# Side-chain choices for a minibinder against a ferredoxin-type protein

The starting design is a helical, 90-residue minibinder that lays its first helix against a 2Fe-2S ferredoxin-type domain-containing protein. All structures and effects here are predictions, and none rests on a binding measurement.

Starting design: SREMVVIIITSLIHAAAAGDKETARELIKVLEKYGDEEERVNIGLDILKSMEEEIAKKAVKTLKEIAEEGGISPKMAKVVLKIYDKFINQ

Target: MPTITAQGRTIDCESGANLRQVLLKNGIDLYNGGSTVINCRGIGTCGTCSVEIEGDVSEMDWREKARLSLPPHNPEKSRRLACQVRVLGDIRVTKHGGFWGQEDTVQWKPET

The predicted pose of the binder on its target:
Amino acid sequence: MPTITAQGRTIDCESGANLRQVLLKNGIDLYNGGSTVINCRGIGTCGTCSVEIEGDVSEMDWREKARLSLPPHNPEKSRRLACQVRVLGDIRVTKHGGFWGQEDTVQWKPET
Amino acid sequence: SREMVVIIITSLIHAAAAGDKETARELIKVLEKYGDEEERVNIGLDILKSMEEEIAKKAVKTLKEIAEEGGISPKMAKVVLKIYDKFINQ
Repeated sequence: MPTITAQGRTIDCESGANLRQVLLKNGIDLYNGGSTVINCRGIGTCGTCSVEIEGDVSEMDWREKARLSLPPHNPEKSRRLACQVRVLGDIRVTKHGGFWGQEDTVQWKPET
Repeated sequence: SREMVVIIITSLIHAAAAGDKETARELIKVLEKYGDEEERVNIGLDILKSMEEEIAKKAVKTLKEIAEEGGISPKMAKVVLKIYDKFINQ
């Protein structure tokens, strides 16, 4: 079973599990501030569920690439939209600061 | 494509709801490159109707302020104001 390390927790999930769903089910603070309420609920169009991921995950499709190339995201930064990610192996997740997770600052790390 | 219009307008409405006018202005500039007036207005209304009412009201209020303050083309200001008027007056 793949393991997700996020915000000081280790979560087991099935291979191919939707990352947004697993994180929210386990009480992980995926959204920052107002985006906890102001988000597209996993459709992949708003960009607020962005995270940085190390590990084995599904490849990005064009919609995810398009959203992560639009303001306020920077396409040169390695971000993923958690709602568009399938977990394929062990991963470590970092949430960055800002309404969208767009900042270089860190909100939480895999171990903390 | 229509899918690009959906992505851009969703992003725009969320930025407006958050009160982030600078991000909203940037997204309005991007939106000008995709779709036509009718498509932008219809998609904008559909997205707003799918959101919680108080969040949608905040989004359109911010969009109206942007159109009045400037920083976007007259063409796009017209689109934004049409979305506002249709959403408020249903």

On binder helix 1, E3, M4 and I7 meet the target helix bearing W62, R63, A66 and R67. Binder T10, S11, H14, A15, A17 and A18 lie against target loops around I38, T45 and W100. Binder helix 2 covers target P71 and P72, and helix 4 reaches target I38. This is the first working design.

## V6A + A15T + E26D

What follows from V6A + A15T + E26D? Predicted affinity falls sharply. Binder A6 loses valine's glancing contact with target T45, while T15 and D26 still meet target W100 and P71, respectively. Binder M4 also leaves target W62. These modest changes do not explain so large a loss.

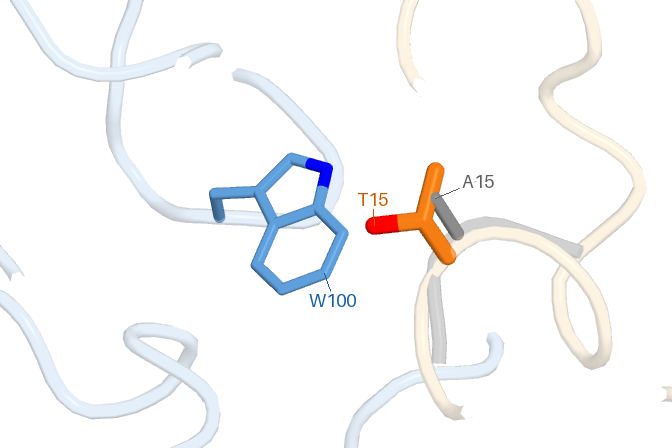
A15T beside target W100, with the old side chain gray, the new one orange and the target blue. Dashes in these pictures mark polar contacts in a single prediction; the text goes by what most predictions agree on, which may be fewer bonds.

## I7V + H14F

How does helix 1 take I7V + H14F? The pair is predicted to impair binding severely, leaving no reliable pose. Valine shortens a side chain that lay on target W62, R63 and R67. Phenylalanine puts a larger, nonpolar ring where histidine met target I38, N39, C40 and C46. Either could be responsible.

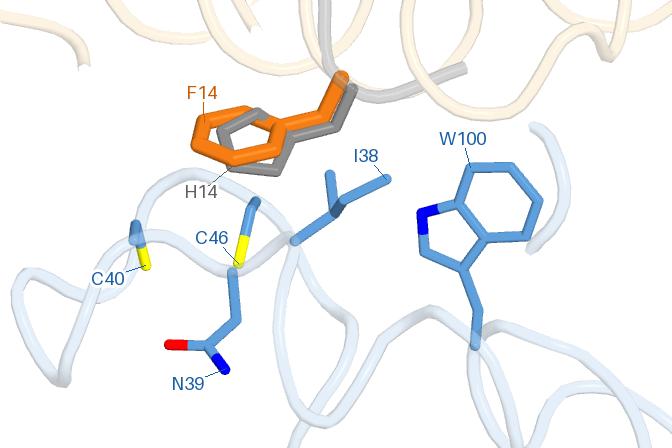
H14F with target I38, N39, C40 and C46.

## T10V + I55T

What happens when T10V + I55T removes a hydroxyl from helix 1 and adds one to helix 4? Predicted affinity falls. Binder V10 still meets target T45 and C46, and T55 still meets target I38. However, binder M4, I7 and H14 lose target W62, R63 and C40, respectively, suggesting that helix 1 sits less snugly.

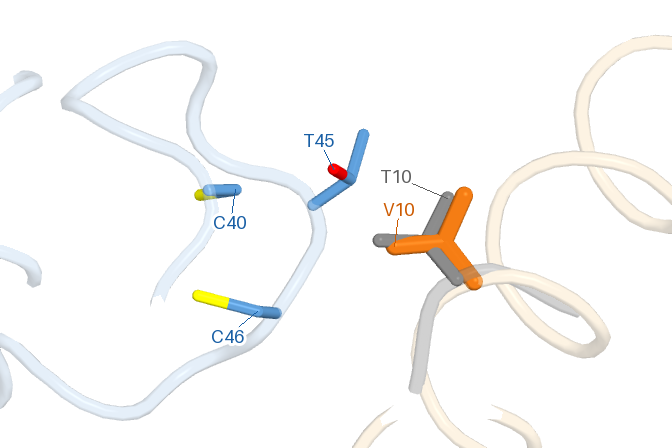
T10V with target C40, T45 and C46.

## T23W + E26R

Does helix 2 suit T23W + E26R? This trial is predicted to be very harmful, and the binder's placement becomes uncertain. Both original residues touched target P71, with threonine also reaching P72. Tryptophan may be too bulky there, though the charge reversal is not tested separately.

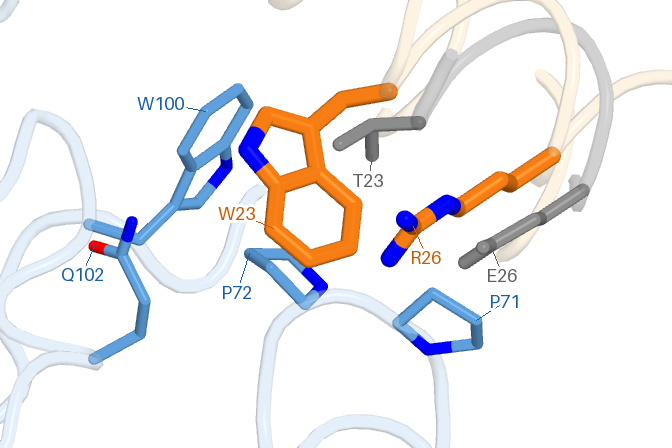
T23W + E26R with target P71, P72 and W100.

## M4Y + I7N + T10V

What does M4Y + I7N + T10V do in helix 1? It is predicted to weaken binding greatly, and no dependable complex emerges. Binder M4 and I7 offered nonpolar surfaces to target W62 and its neighbours, which a rigid tyrosine and a polar asparagine may match poorly. Binder V10 also lacks threonine's hydroxyl beside target T45.

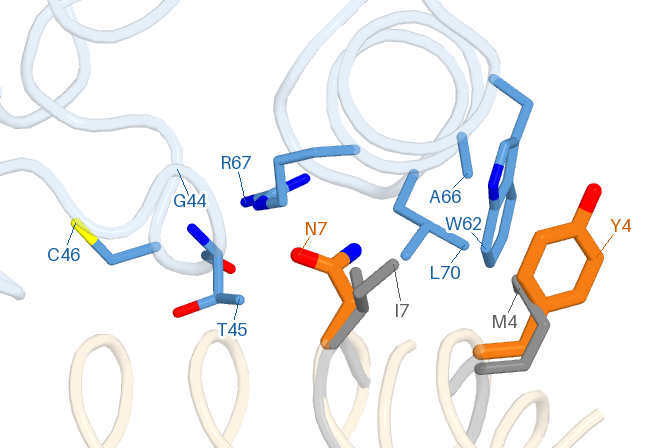
M4Y + I7N overlaid on the earlier pose, with target T45, W62, A66 and R67.

## H14M + I55V

How does the design fare with H14M + I55V? Predicted affinity falls steeply. Binder M14 keeps target I38, N39 and C46 but loses C40, while V55 stays on target I38. Binder M4 parts from target W62 and A66, and binder I7 from target R63, so the disturbance seems to travel along helix 1.

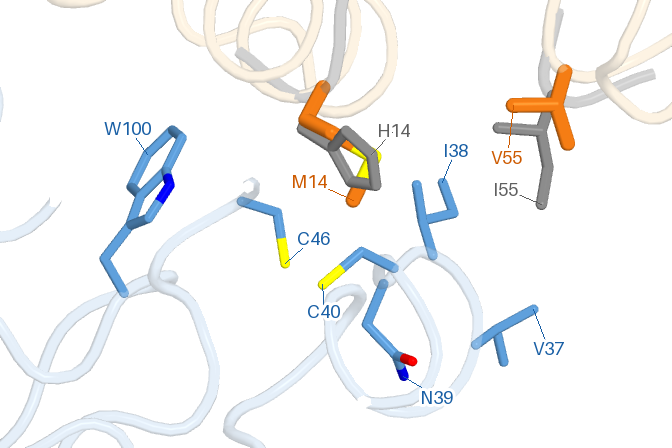
H14M + I55V with target I38, N39, C40 and C46.

## A18G + E26R + E39Q

What comes of A18G + E26R + E39Q? Predicted affinity rises, and this becomes the working design. Binder A18 rested on target F99, whereas G18 only grazes target F99 and I38. Binder R26 keeps target P71, and position 39, on binder helix 3, has no lasting contact before or after.

Binder T23 gains target W100 and binder V30 gains target P71, although binder M4 loses target W62. Helix 2 may be settling closer, but no single replacement can take the credit.

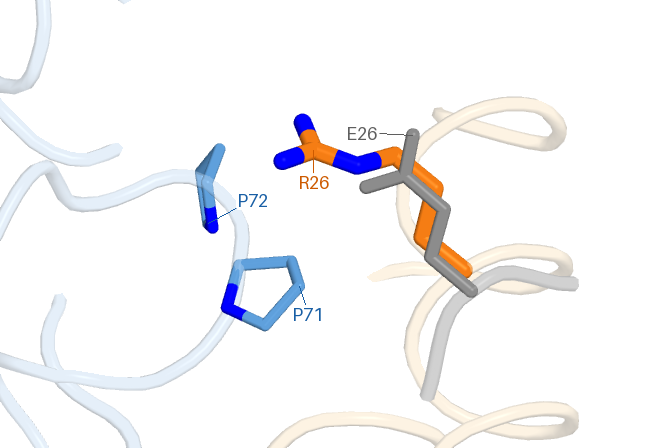
E26R with target P71 and P72.

## I7A + L27F

What if I7A + L27F trims helix 1 and enlarges helix 2? The combination is predicted to be very harmful, with no clear binding arrangement. Alanine probably cannot cover target R67 as isoleucine did, and phenylalanine may crowd target P71 where leucine fitted.

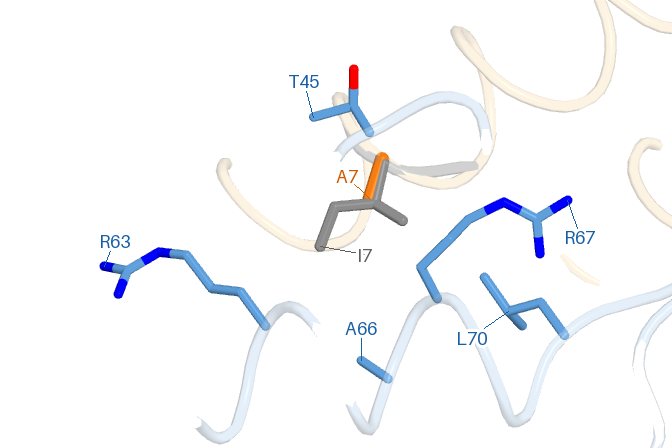
I7A overlaid on the earlier pose, with target R63, A66 and R67.

## H14K + L27W

Which way does H14K + L27W move predicted affinity? It falls a long way, and the pose is unresolved. Binder H14 hydrogen-bonded to the backbone of target C40, a geometry that flexible, charged lysine may not reproduce. Tryptophan also needs more room than leucine did against target P71.

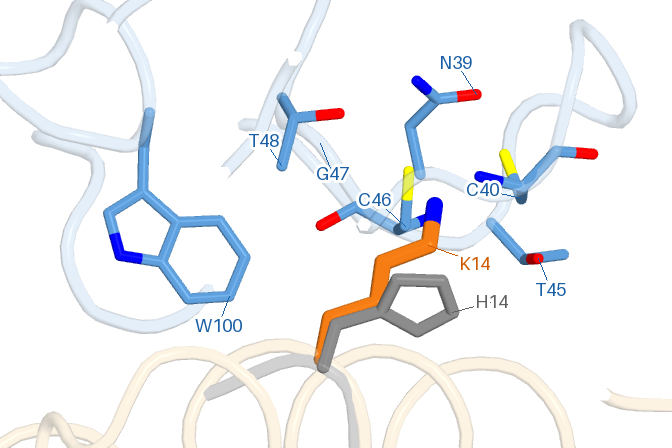
H14K overlaid on the earlier pose, with target N39, C40 and C46.

## R26F + V30Y

How do the aromatic rings of R26F + V30Y serve helix 2? They are predicted to impair binding greatly. Binder F26 stays on target P71, but position 30 switches from target P71 to L70. Binder I8, T23 and L27 lose target L70, P72 and P71, respectively. Rings often stack well on proline, yet these appear to displace their neighbours.

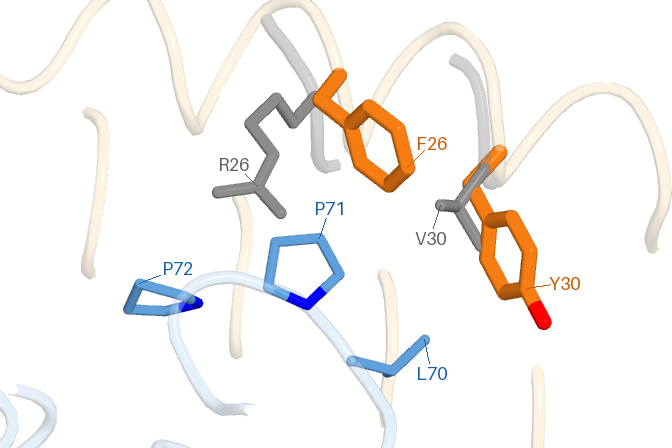
R26F + V30Y with target L70, P71 and P72.

## I8V + A15L

What is the effect of I8V + A15L in helix 1? Predicted affinity falls heavily, and the binder cannot be placed with confidence. Valine may fall short of target L70, which isoleucine touched, while leucine may overfill alanine's space against target W100.

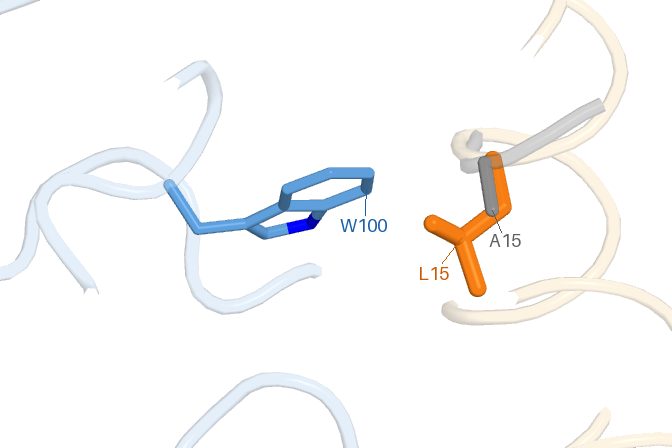
A15L beside target W100.

## E3R + S11M

How does helix 1 respond to E3R + S11M? These replacements are predicted to weaken binding drastically, and no trustworthy pose remains. Binder E3 formed a salt bridge with target R63, which arginine would tend to repel. Binder S11 hydrogen-bonded to target R67 and the backbone of target T45, and methionine has no hydroxyl to offer them.

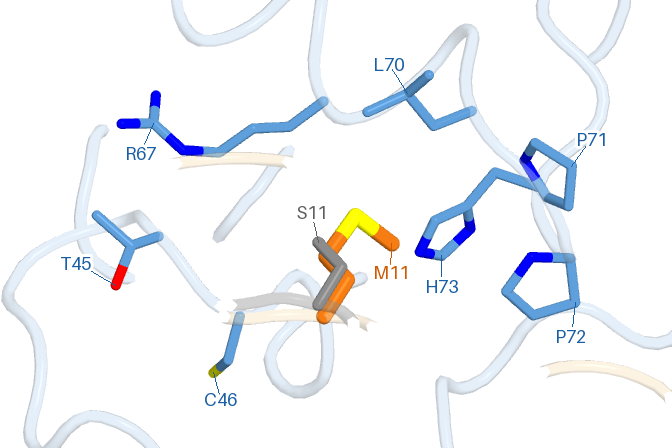
S11M with target T45, C46 and R67.

## A15W + A17Y + R26W

Where does A15W + A17Y + R26W lead? Predicted affinity falls sharply, with the docking left uncertain. The binder's alanines sat against target W100 and I38, and its arginine against target P71. Large rings at these sites plausibly hold the proteins apart.

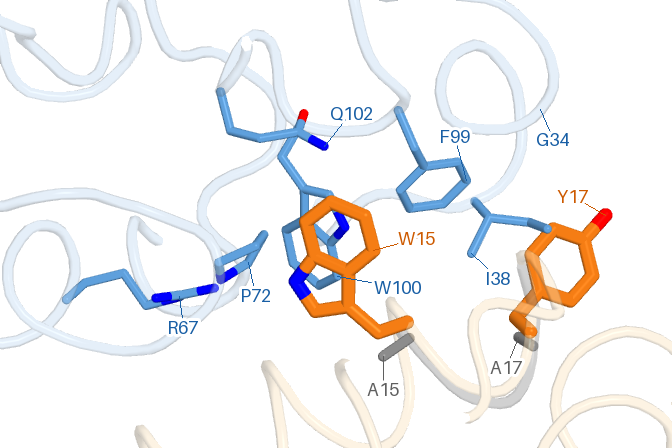
A15W + A17Y overlaid on the earlier pose, with target I38, F99 and W100.

## H14I + V30H

What results from H14I + V30H? The pair is predicted to improve binding and enters the working design. Binder I14 gives up target C40, including the backbone hydrogen bond, but keeps target I38, N39 and C46 and adds F99 and W100. Binder H30 spans target L70 and P71, where valine met only the proline. Broader packing at either site may outweigh the lost bond.

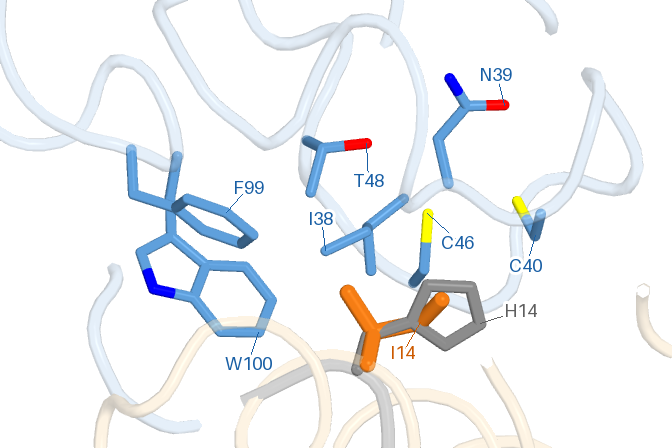
H14I with target I38, N39, C40, C46, F99 and W100.

## E3Q + L27F

How does E3Q + L27F compare? It is predicted to be severely harmful and yields no convincing complex. Glutamine keeps glutamate's size but lacks the charge for a salt bridge with target R63. Phenylalanine again replaces leucine against target P71, so the blame cannot be divided.

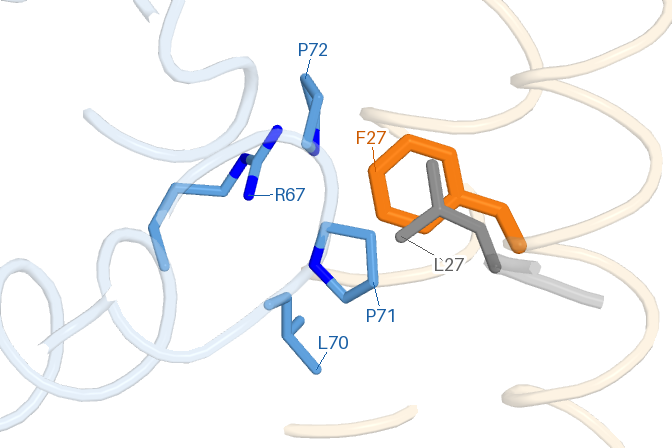
L27F with target L70, P71 and P72.

## I7V + I14W

What does I7V + I14W bring to helix 1? Predicted affinity falls far, and the binding position is unclear. Valine offers target R63 and R67 less surface than isoleucine did. Tryptophan may not fit the space bounded by target I38, C46 and W100.

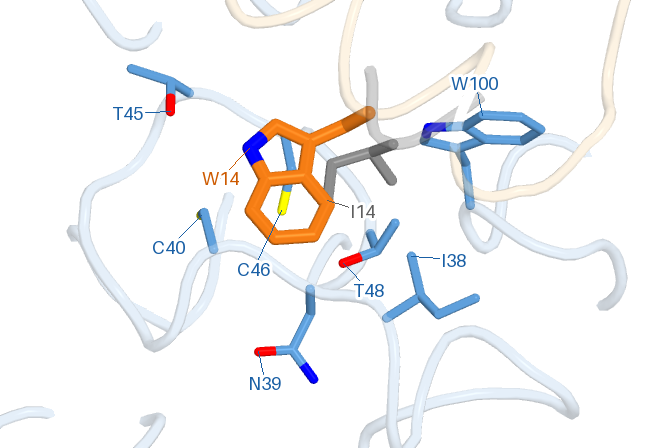
I14W with target I38, N39, C46 and W100.

## T10S + I14H

What changes with T10S + I14H? The pair is predicted to strengthen binding and is carried forward. Binder S10 keeps threonine's contact with target T45 and adds a hydrogen bond to it. The restored H14 trades target F99 and W100 for C40, and bonds to the backbone of target N39 and C40. These polar contacts may more than repay a hydrogen bond lost between binder D20 and target W100, though neither replacement is tested alone.

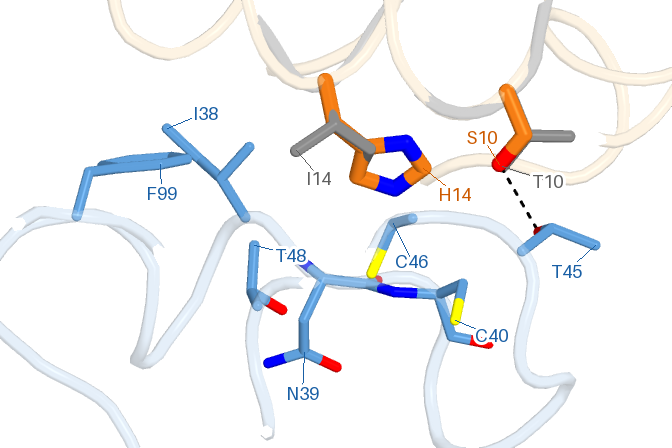
T10S + I14H with target N39, C40, T45 and C46.

## The resulting design

The best design overall carries T10S + A18G + E26R + V30H + E39Q. Its interface is confidently modelled, and its predicted affinity is far above that of the start.

Final design: SREMVVIIISSLIHAAAGGDKETARRLIKHLEKYGDEEQRVNIGLDILKSMEEEIAKKAVKTLKEIAEEGGISPKMAKVVLKIYDKFINQ

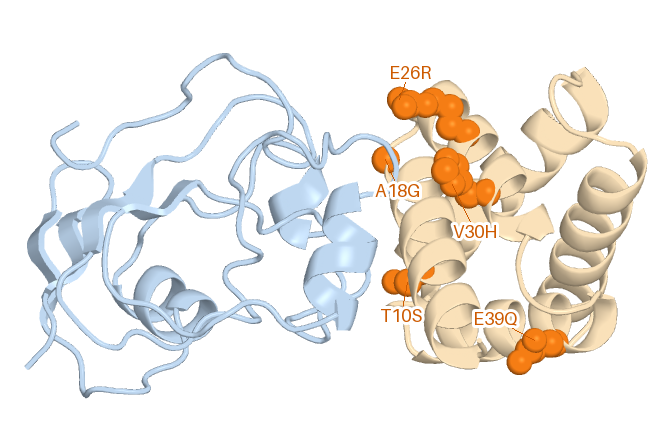
The whole final complex, with the target pale blue, the binder pale orange and side chains that differ from the start as orange spheres.

## What this target wants

The predictions favor compact polar side chains at the centre of binder helix 1: serines at 10 and 11 for target T45 and R67, and histidine at 14 for the backbone of target N39 and C40. Isoleucine at 14 also appears in an improved design, whereas phenylalanine, methionine, lysine and tryptophan appear only in poorer ones.

Around that centre, they favor glutamate at binder position 3 for target R63, and nonpolar M4, I7 and I8 along the target stretch from W62 to L70. Small binder residues at 15 and 17 sit against target W100 and I38, the latter also covered by binder I55. On helix 2, T23, R26, L27 and H30 together cover target L70, P71, P72 and W100.

The predictions disfavor combinations that shorten binder I7, remove the negative charge at 3 or the hydroxyl at 10 or 11, or add bulk at 15, 17, 23 or 27. Because every trial combines replacements, each single-position preference remains an inference.